# Reading an antibody interface one substitution at a time

An aspartate on a strand of the target offered its carboxylate to a cluster of polar side chains in the antibody's CDR-H2 loop. Nearby, a helix and its adjoining loops formed the rest of the site. The target was a multi-ubiquitin domain-containing protein from Microbacterium, possibly just one domain of it, and the binder was an antibody Fv. All structures and binding effects described here were computed, not measured.

Target sequence: MSSTITEKVKNRVVSVTVNRKPVDLPDKHVTGRVIKESAIAQGVAIGLDFQLSEKKGAKFHPVADTDTITVQNGDEFRAVTGEDNS

Starting antibody: VH: QVHLEESGGGLVKPGGSLRLSCVASGFTFSRYYMSWIRQAPGKGLEWLSYITPNSNFISNADSMKGRFTISRDNARSSLYLQVHSLRVEDTAVYYCARNDFSPGGDGLFIAHWGQGTLVTVSS VL: QSALTQPPSASGTPGQRVTISCSGSSSNIGVLGAHWYQQLPGTAPKLLIYSNNNRASGVPDRFSGSRSGTSASLAISGLRSEDEADYYCAALDVSRITIVFGTGTKVTVL

Predicted complex (target, then binder):
Amino acid sequence: MSSTITEKVKNRVVSVTVNRKPVDLPDKHVTGRVIKESAIAQGVAIGLDFQLSEKKGAKFHPVADTDTITVQNGDEFRAVTGEDNS
Amino acid sequence: QVHLEESGGGLVKPGGSLRLSCVASGFTFSRYYMSWIRQAPGKGLEWLSYITPNSNFISNADSMKGRFTISRDNARSSLYLQVHSLRVEDTAVYYCARNDFSPGGDGLFIAHWGQGTLVTVSS
Amino acid sequence: QSALTQPPSASGTPGQRVTISCSGSSSNIGVLGAHWYQQLPGTAPKLLIYSNNNRASGVPDRFSGSRSGTSASLAISGLRSEDEADYYCAALDVSRITIVFGTGTKVTVL
Repeated sequence: MSSTITEKVKNRVVSVTVNRKPVDLPDKHVTGRVIKESAIAQGVAIGLDFQLSEKKGAKFHPVADTDTITVQNGDEFRAVTGEDNS
Repeated sequence: QVHLEESGGGLVKPGGSLRLSCVASGFTFSRYYMSWIRQAPGKGLEWLSYITPNSNFISNADSMKGRFTISRDNARSSLYLQVHSLRVEDTAVYYCARNDFSPGGDGLFIAHWGQGTLVTVSS
Repeated sequence: QSALTQPPSASGTPGQRVTISCSGSSSNIGVLGAHWYQQLPGTAPKLLIYSNNNRASGVPDRFSGSRSGTSASLAISGLRSEDEADYYCAALDVSRITIVFGTGTKVTVL
């Protein structure tokens, strides 16, 4: 694995989607809480109490507020009320 | 070391326009939200606008009402504020600022400030 | 919807404790908390406290912050003459997606 790949990831903005809207993230290593706060700060209509999940393949996996995950450009998230998921 | 240096202020007549610039160094500029804040003489702080790293979202205070436009050039590590139709009440020191998120996720705050550039609107 | 409310002034003698309140709403402080900035005379503001109670690098531990509901508080213990400055709270307002500053508090020593 070359240092070029690490340098490009380090120097690039990571943009994901939350509820199909683009959200720029402050780092490639972020918590679920930071993903939701970033989405709110960028006009996505969610609350901090919404349940976040990440699409991996055909399925969505829960991301807790305290989970630290590594994100890449184009990663897809959904945030919905907890009532919808129970 | 984070450094933010504003320029482009000066004396301008009412109705005039200015382009304020801010050159950033000491950090990866393209990874951060950036803000403009102003402070009229003897008055408090007024946030004007922020712009996301990819410019995908811009938020403006109501007071800007289409007269001010924030933009950035990540290749030049530069933030801009285009100000139009200036009024005497726009006289202020204009600050460039870097916004950070808390590591624990408890909000967006202003981590670093420039020293400001003075805009004086006077006939 | 414009500014967070702070008292215009606060004062104390050296060594005393001074507190500064910041009153917000359920759309700002109540959601993401508050941050505090110090502005010494003739200078740019600088970050003092972020996310309610975290001190910025180099800030002495005699500065502390807290949040209760929709209000925040900054405390300065062991007041010193160099603490004479203007203090501003701030928060993101999620209903308008704007950053709002408090009205500012001038702290006077003696």

Residues are numbered sequentially along each chain, without an antibody numbering scheme. Each variant was built on and compared with the best design so far, called the template.

## 1. Heavy-chain T52N

T52N replaced a CDR-H2 threonine that hydrogen-bonded to target Asp24 and packed against both Asp24 and Gln42. The variant was predicted to engage the target far less tightly than the template did. No reliable pose emerged. Asparagine is also polar, but its longer reach may have fitted poorly in these surroundings.

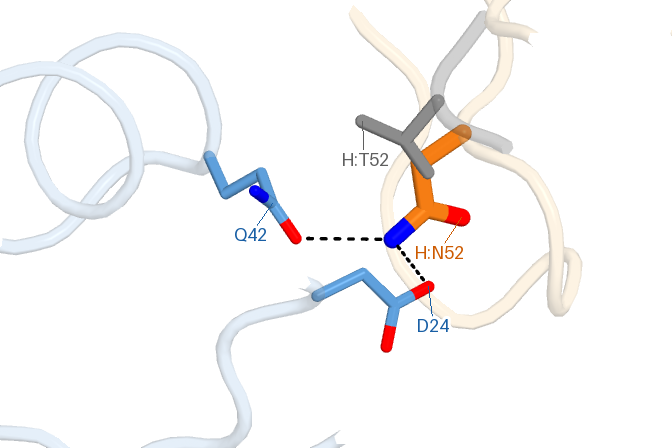
Heavy-chain T52N near target Asp24 and Gln42, with the old side chain gray, the new one orange and target residues blue. Dashes in these pictures mark polar contacts in a single prediction; only those that persist from model to model count as bonds in the text.

## 2. Heavy-chain N56K

N56K altered another CDR-H2 residue that hydrogen-bonded to and lay against target Asp24. It probably impaired binding severely. The complex could not be modelled with confidence. Lysine beside an aspartate looks attractive, but its long, flexible chain may have been unable to replace a short-range polar contact.

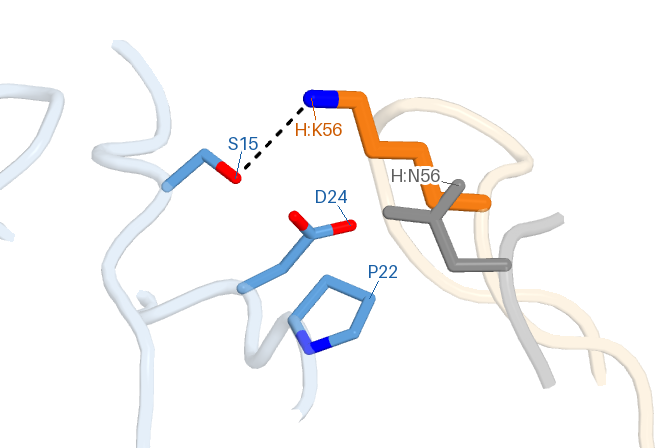
Heavy-chain N56K with target Ser15, Pro22 and Asp24.

## 3. Heavy-chain T52S

T52S removed a methyl group from the threonine lying against target Asp24 and Gln42, keeping the hydroxyl that bonded to Asp24. For predicted binding, this was very harmful. The pose was again uncertain. In this template, the methyl may have helped to aim the hydroxyl.

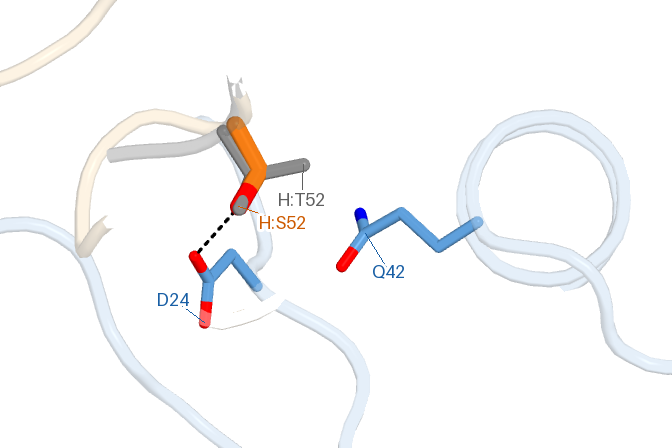
Heavy-chain T52S beside target Asp24 and Gln42.

## 4. Heavy-chain T28D and Y33L

T28D and Y33L were made together in CDR-H1. Thr28 had no lasting target contact, whereas Tyr33 packed against target Ala41 and Gln42 and hydrogen-bonded to Gln42. The variant was predicted to engage the target far more tightly, and it became the template.

Heavy-chain Asp28 only grazed target Asn11, and Leu33 made no steady contact. Elsewhere in the heavy chain, Asn56 gained packing on target Pro22 and Phe101 on target Ala41, while Thr52 lost its bond to target Asp24 and Asn54 its packing on target Val13. Removing the bulky tyrosine may have let the loops settle differently, but neither substitution could be credited alone.

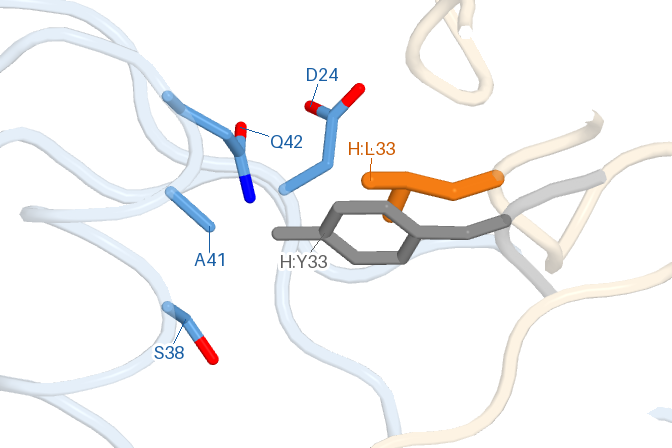
Heavy-chain Y33L with target Asp24, Ser38, Ala41 and Gln42.

## 5. Heavy-chain N56G

N56G removed the side chain that now rested on target Pro22. It probably impaired binding. Glycine kept no steady target contact, and the lost packing, perhaps with a looser loop, could explain the cost.

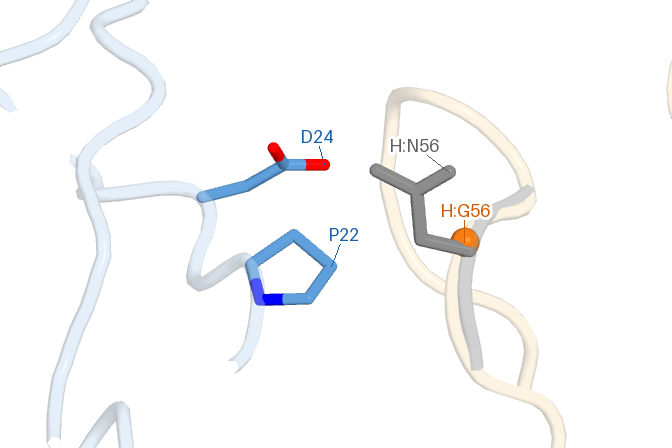
Heavy-chain N56G near target Pro22 and Asp24.

## 6. Heavy-chain L33G

L33G removed a leucine that had no persistent contact with the target. For modelled binding, it was very harmful. No dependable pose was found. Direct contacts did not explain this, though the leucine may have supported neighboring antibody loops.

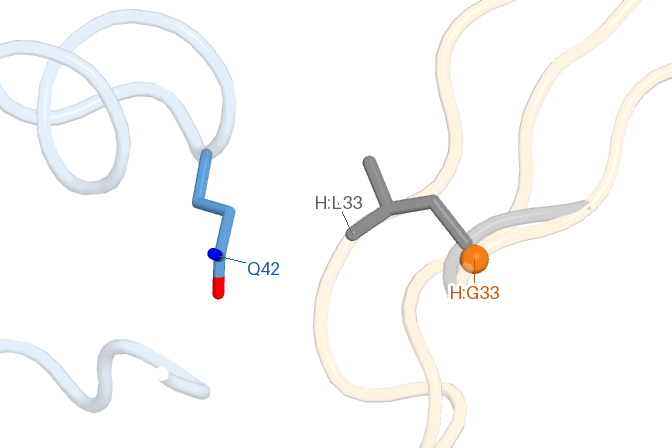
Heavy-chain L33G near target Gln42, with the variant laid onto the template's pose.

## 7. Heavy-chain P53N

P53N replaced a CDR-H2 proline that packed against target Val13 and Asp24. The variant was predicted to engage the target less tightly than the template did. Asparagine stayed against Asp24 and hydrogen-bonded to the backbone of target Leu25, but the Val13 contact disappeared, as did heavy-chain Asn56's packing on target Pro22. The new bond apparently could not make up for proline's nonpolar surface and rigidity.

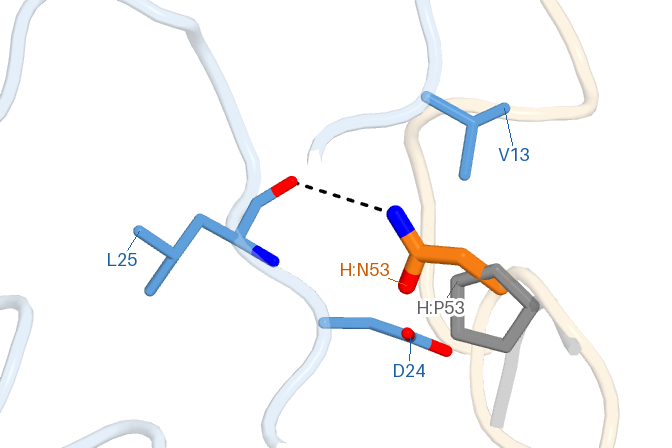
Heavy-chain P53N with target Val13, Asp24 and Leu25.

## 8. Heavy-chain Y50W

Y50W replaced the tyrosine that hydrogen-bonded to the backbone of target Ala41. It probably impaired binding greatly. The antibody could not be placed with confidence. Tryptophan lacks the hydroxyl and has a broader ring, so it may have both broken the bond and crowded the site.

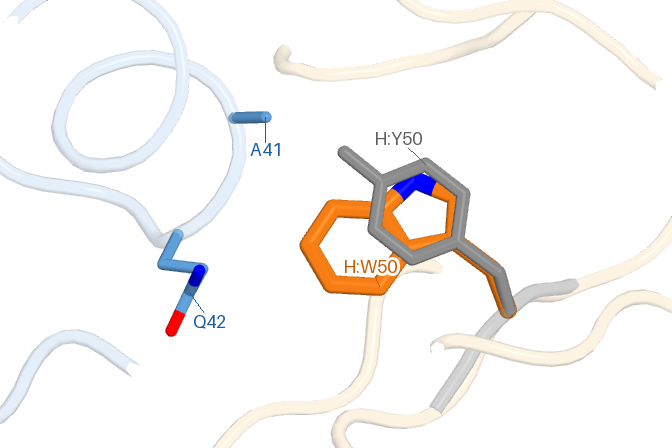
Heavy-chain Y50W near target Ala41 and Gln42, with the variant laid onto the template's pose.

## 9. Heavy-chain F101R

F101R changed the CDR-H3 phenylalanine that lay against Glu37, Ser38 and Ala41 of the target helix. For predicted binding, it was very harmful. No trustworthy pose resulted. Although Glu37 offered an opposite charge, a flexible, charged arginine was probably a poor replacement for a flat nonpolar ring.

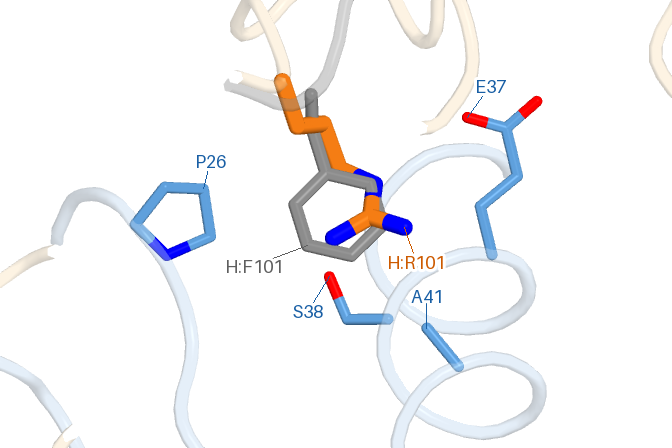
Heavy-chain F101R with target Pro26, Glu37, Ser38 and Ala41.

## 10. Heavy-chain T52S and light-chain L92F

Heavy-chain T52S was paired with light-chain L92F. Thr52 now packed only on target Gln42, and Leu92, in CDR-L3, on target Ala41. The variant was predicted to engage the target about as tightly as the template did, and it was not kept.

Both new residues retained those contacts. Heavy-chain Gly105 gained a backbone hydrogen bond to target Arg33, while heavy-chain Asp106 lost both its backbone bond to target Glu37 and its closeness to that like charge. Serine may have been tolerated because position 52 no longer bonded to target Asp24, although the pairing obscured each substitution's effect.

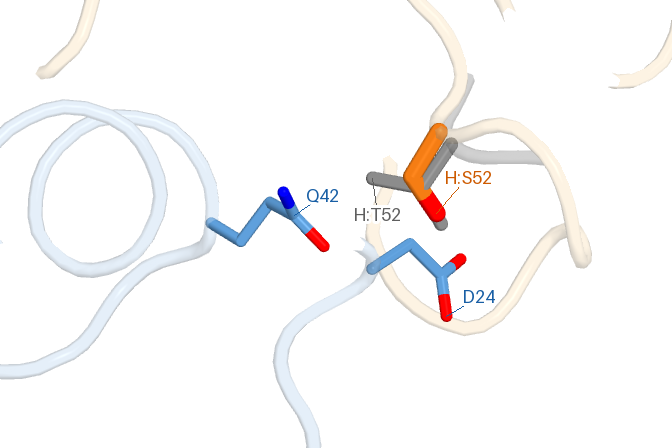
Heavy-chain T52S near target Asp24 and Gln42.

## 11. Heavy-chain S30T and F101L

S30T changed a serine that brushed target Val13, and F101L the ring lying on target Glu37, Ser38 and Ala41. Together they probably impaired binding severely. Thr30 made no steady contact, and Leu101 touched target Pro26 and Ser38 but left Glu37 and Ala41. Heavy-chain Pro53 lost target Val13, and heavy-chain Asp106 lost its salt bridge to target Arg33. As with arginine, losing the ring was a plausible cause, though S30T could have contributed.

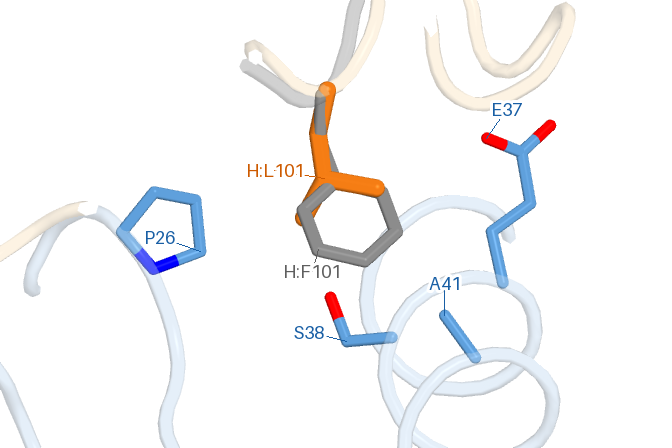
Heavy-chain F101L with target Pro26, Glu37, Ser38 and Ala41.

## 12. Heavy-chain T52D and F57R

T52D and F57R put two charges into CDR-H2, where Thr52 touched target Gln42 and Phe57 covered target Ala41, Gln42 and Gly43. For modelled binding, the pair was very harmful. The pose was unresolved. The new aspartate may have been repelled by target Asp24, or arginine may have covered the helix end poorly.

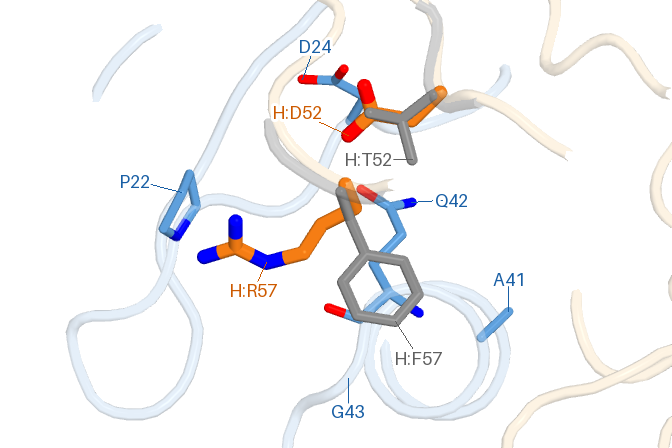
Heavy-chain F57R and T52D near target Pro22, Asp24, Ala41, Gln42 and Gly43, with the variant laid onto the template's pose.

## 13. Light-chain L32V

L32V shortened a CDR-L1 leucine that packed against target Glu37 and Leu48. The variant was predicted to engage the target far less tightly than the template did. No convincing pose emerged. Valine is also hydrophobic, but it branches closer to the backbone and may have fallen short of these partners.

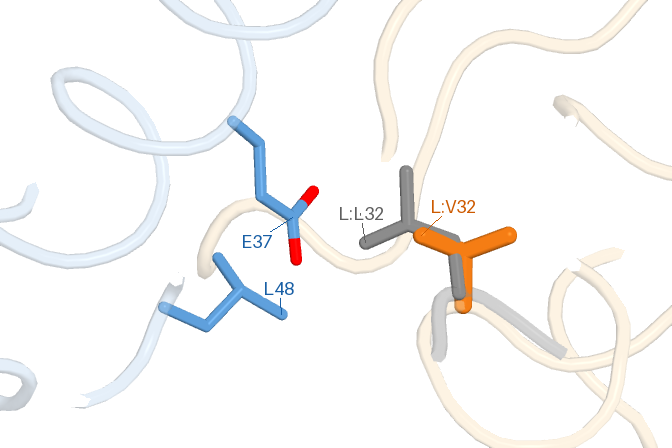
Light-chain L32V near target Glu37 and Leu48, with the variant laid onto the template's pose.

## 14. Heavy-chain R31K and light-chain V31Q

Heavy-chain R31K came with light-chain V31Q. The arginine formed a salt bridge with target Asp27, packed on Val13 and hydrogen-bonded to the backbones of Asn11 and Pro26; the valine packed on target Leu48. The pair probably impaired binding.

Lysine only skimmed target Arg12, Val13 and Pro26, and glutamine target Arg33 and Leu48. Lysine keeps the charge but lacks arginine's spread of hydrogen-bond donors, and glutamine is a polar partner for a leucine. Either could have been responsible.

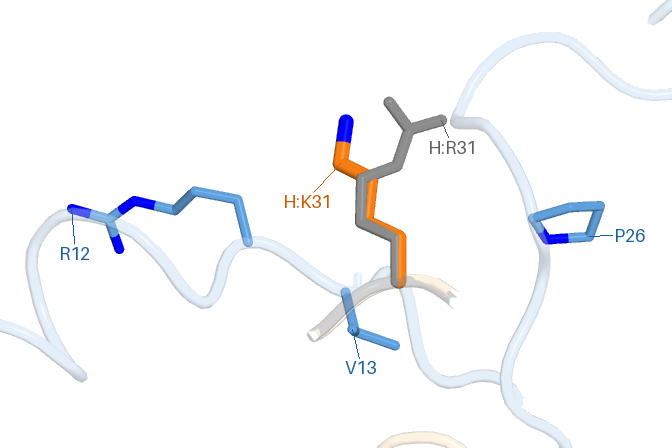
Heavy-chain R31K with target Arg12, Val13 and Pro26, with the template laid onto the variant's pose.

## 15. Heavy-chain N54S

N54S shortened a CDR-H2 asparagine that pressed against target Asp24 and hydrogen-bonded to it through both backbone and side chain. For predicted binding, it was beneficial, and the variant became the template. Serine kept both bonds without the packing. Its compact hydroxyl may have met the carboxylate with less crowding.

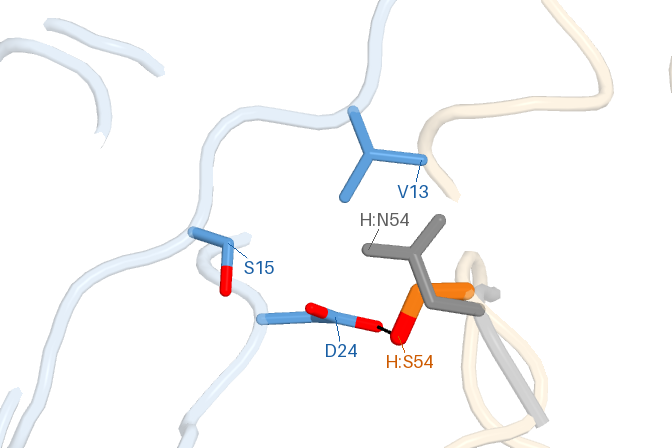
Heavy-chain N54S with target Val13, Ser15 and Asp24.

## 16. Heavy-chain S102W and G105T

S102W and G105T enlarged two CDR-H3 residues. Ser102 had lightly touched target Val34, and Gly105 target Arg33, Val34 and Glu37. The variant was predicted to engage the target less tightly than the template did. Neither new residue held a contact, and heavy-chain Asp106 lost its backbone bond to target Glu37. The added bulk may have reshaped the loop.

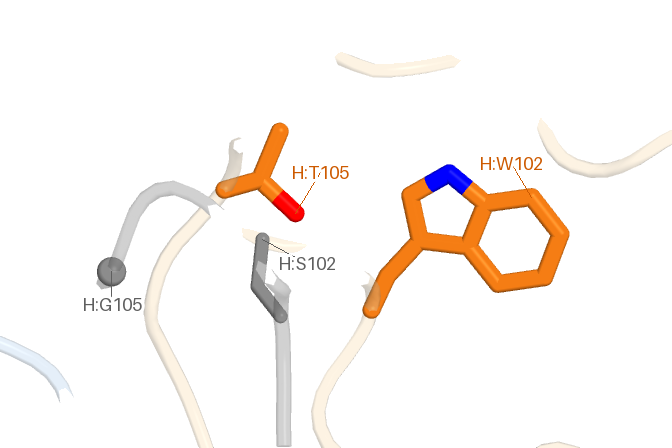
Heavy-chain G105T and S102W, with the template laid onto the variant's pose and no target residue close enough to draw.

## 17. Light-chain L92F

L92F, this time alone, enlarged the leucine resting on target Ala41. It probably impaired binding. Phenylalanine still touched Ala41, and heavy-chain Gly105 again gained a backbone bond to target Arg33, so the contacts did not explain the decline. The earlier neutral result had involved a different template and a second substitution.

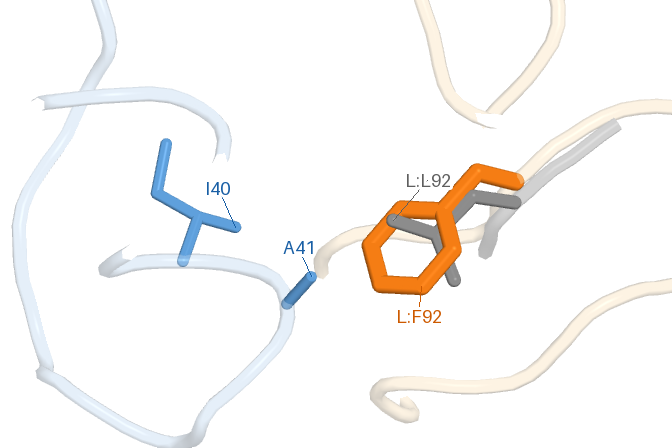
Light-chain L92F beside target Ile40 and Ala41.

## 18. Heavy-chain T52N

T52N was repeated on the template carrying heavy-chain T28D, Y33L and N54S, where Thr52 packed only on target Gln42. For predicted binding, it was beneficial, and it was kept.

Asparagine retained that packing and added a hydrogen bond to Gln42, while heavy-chain Phe101 lost its contact with target Glu37. The same substitution had fared very badly in the starting antibody, where Thr52 bonded to target Asp24 and heavy-chain Tyr33 to Gln42. With those bonds gone, asparagine may have had little to disrupt and a free partner to gain.

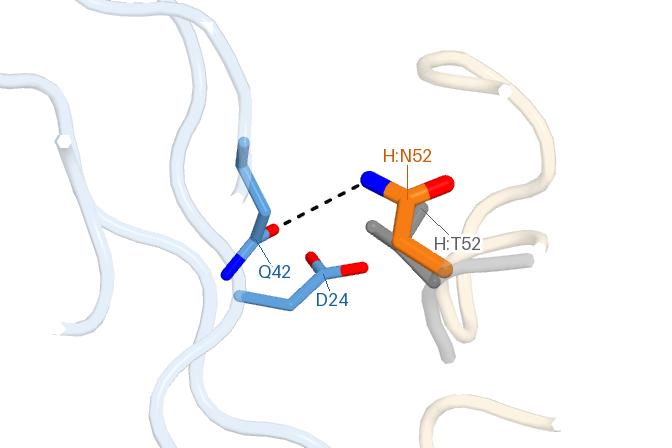
Heavy-chain T52N with target Asp24 and Gln42.

## The final design and what the target wants

The best design carried heavy-chain T28D, Y33L, T52N and N54S. It was predicted to bind far better than the starting antibody, with a confidently modelled interface.

Final antibody: VH: QVHLEESGGGLVKPGGSLRLSCVASGFDFSRYLMSWIRQAPGKGLEWLSYINPSSNFISNADSMKGRFTISRDNARSSLYLQVHSLRVEDTAVYYCARNDFSPGGDGLFIAHWGQGTLVTVSS VL: QSALTQPPSASGTPGQRVTISCSGSSSNIGVLGAHWYQQLPGTAPKLLIYSNNNRASGVPDRFSGSRSGTSASLAISGLRSEDEADYYCAALDVSRITIVFGTGTKVTVL

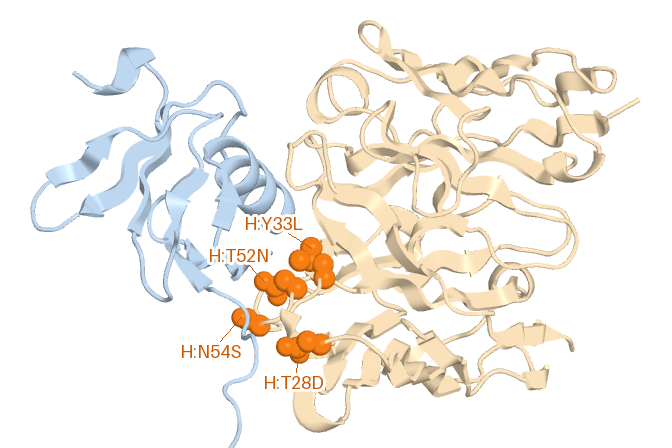
The final complex, with the target pale blue, the antibody pale orange and side chains that differ from the start shown as orange spheres.

Along the target's strands, the predictions favored a compact CDR-H2: heavy-chain Ser54 bonding to target Asp24, Pro53 against Val13 and Asp24, and Asn56 against Pro22. Heavy-chain Asn52 suited target Gln42, but only after the other retained substitutions. Leucine at heavy-chain 33, introduced with Asp28, seemed to matter without a steady target contact.

On the target helix, they favored heavy-chain Tyr50 for the Ala41 backbone and aromatic rings at heavy-chain 101 and, less certainly, 57. In the light chain, leucines were preferred at 32, against target Glu37 and Leu48, and at 92, against target Ala41. Heavy-chain Arg31 seemed worth keeping for the target loops around Arg12 and Pro26. The salt bridge from heavy-chain Asp106 to target Arg33 and the packing of light-chain Val94 and Ile97 on target Ile40 completed the interface, though those residues were never varied.

The predictions argued against adding charges to CDR-H2, replacing the aromatic contacts, reducing heavy-chain 33 or 56 to glycine, and adding bulk at heavy-chain 102 and 105 together. They also favored retesting a rejected substitution once its neighbors had changed.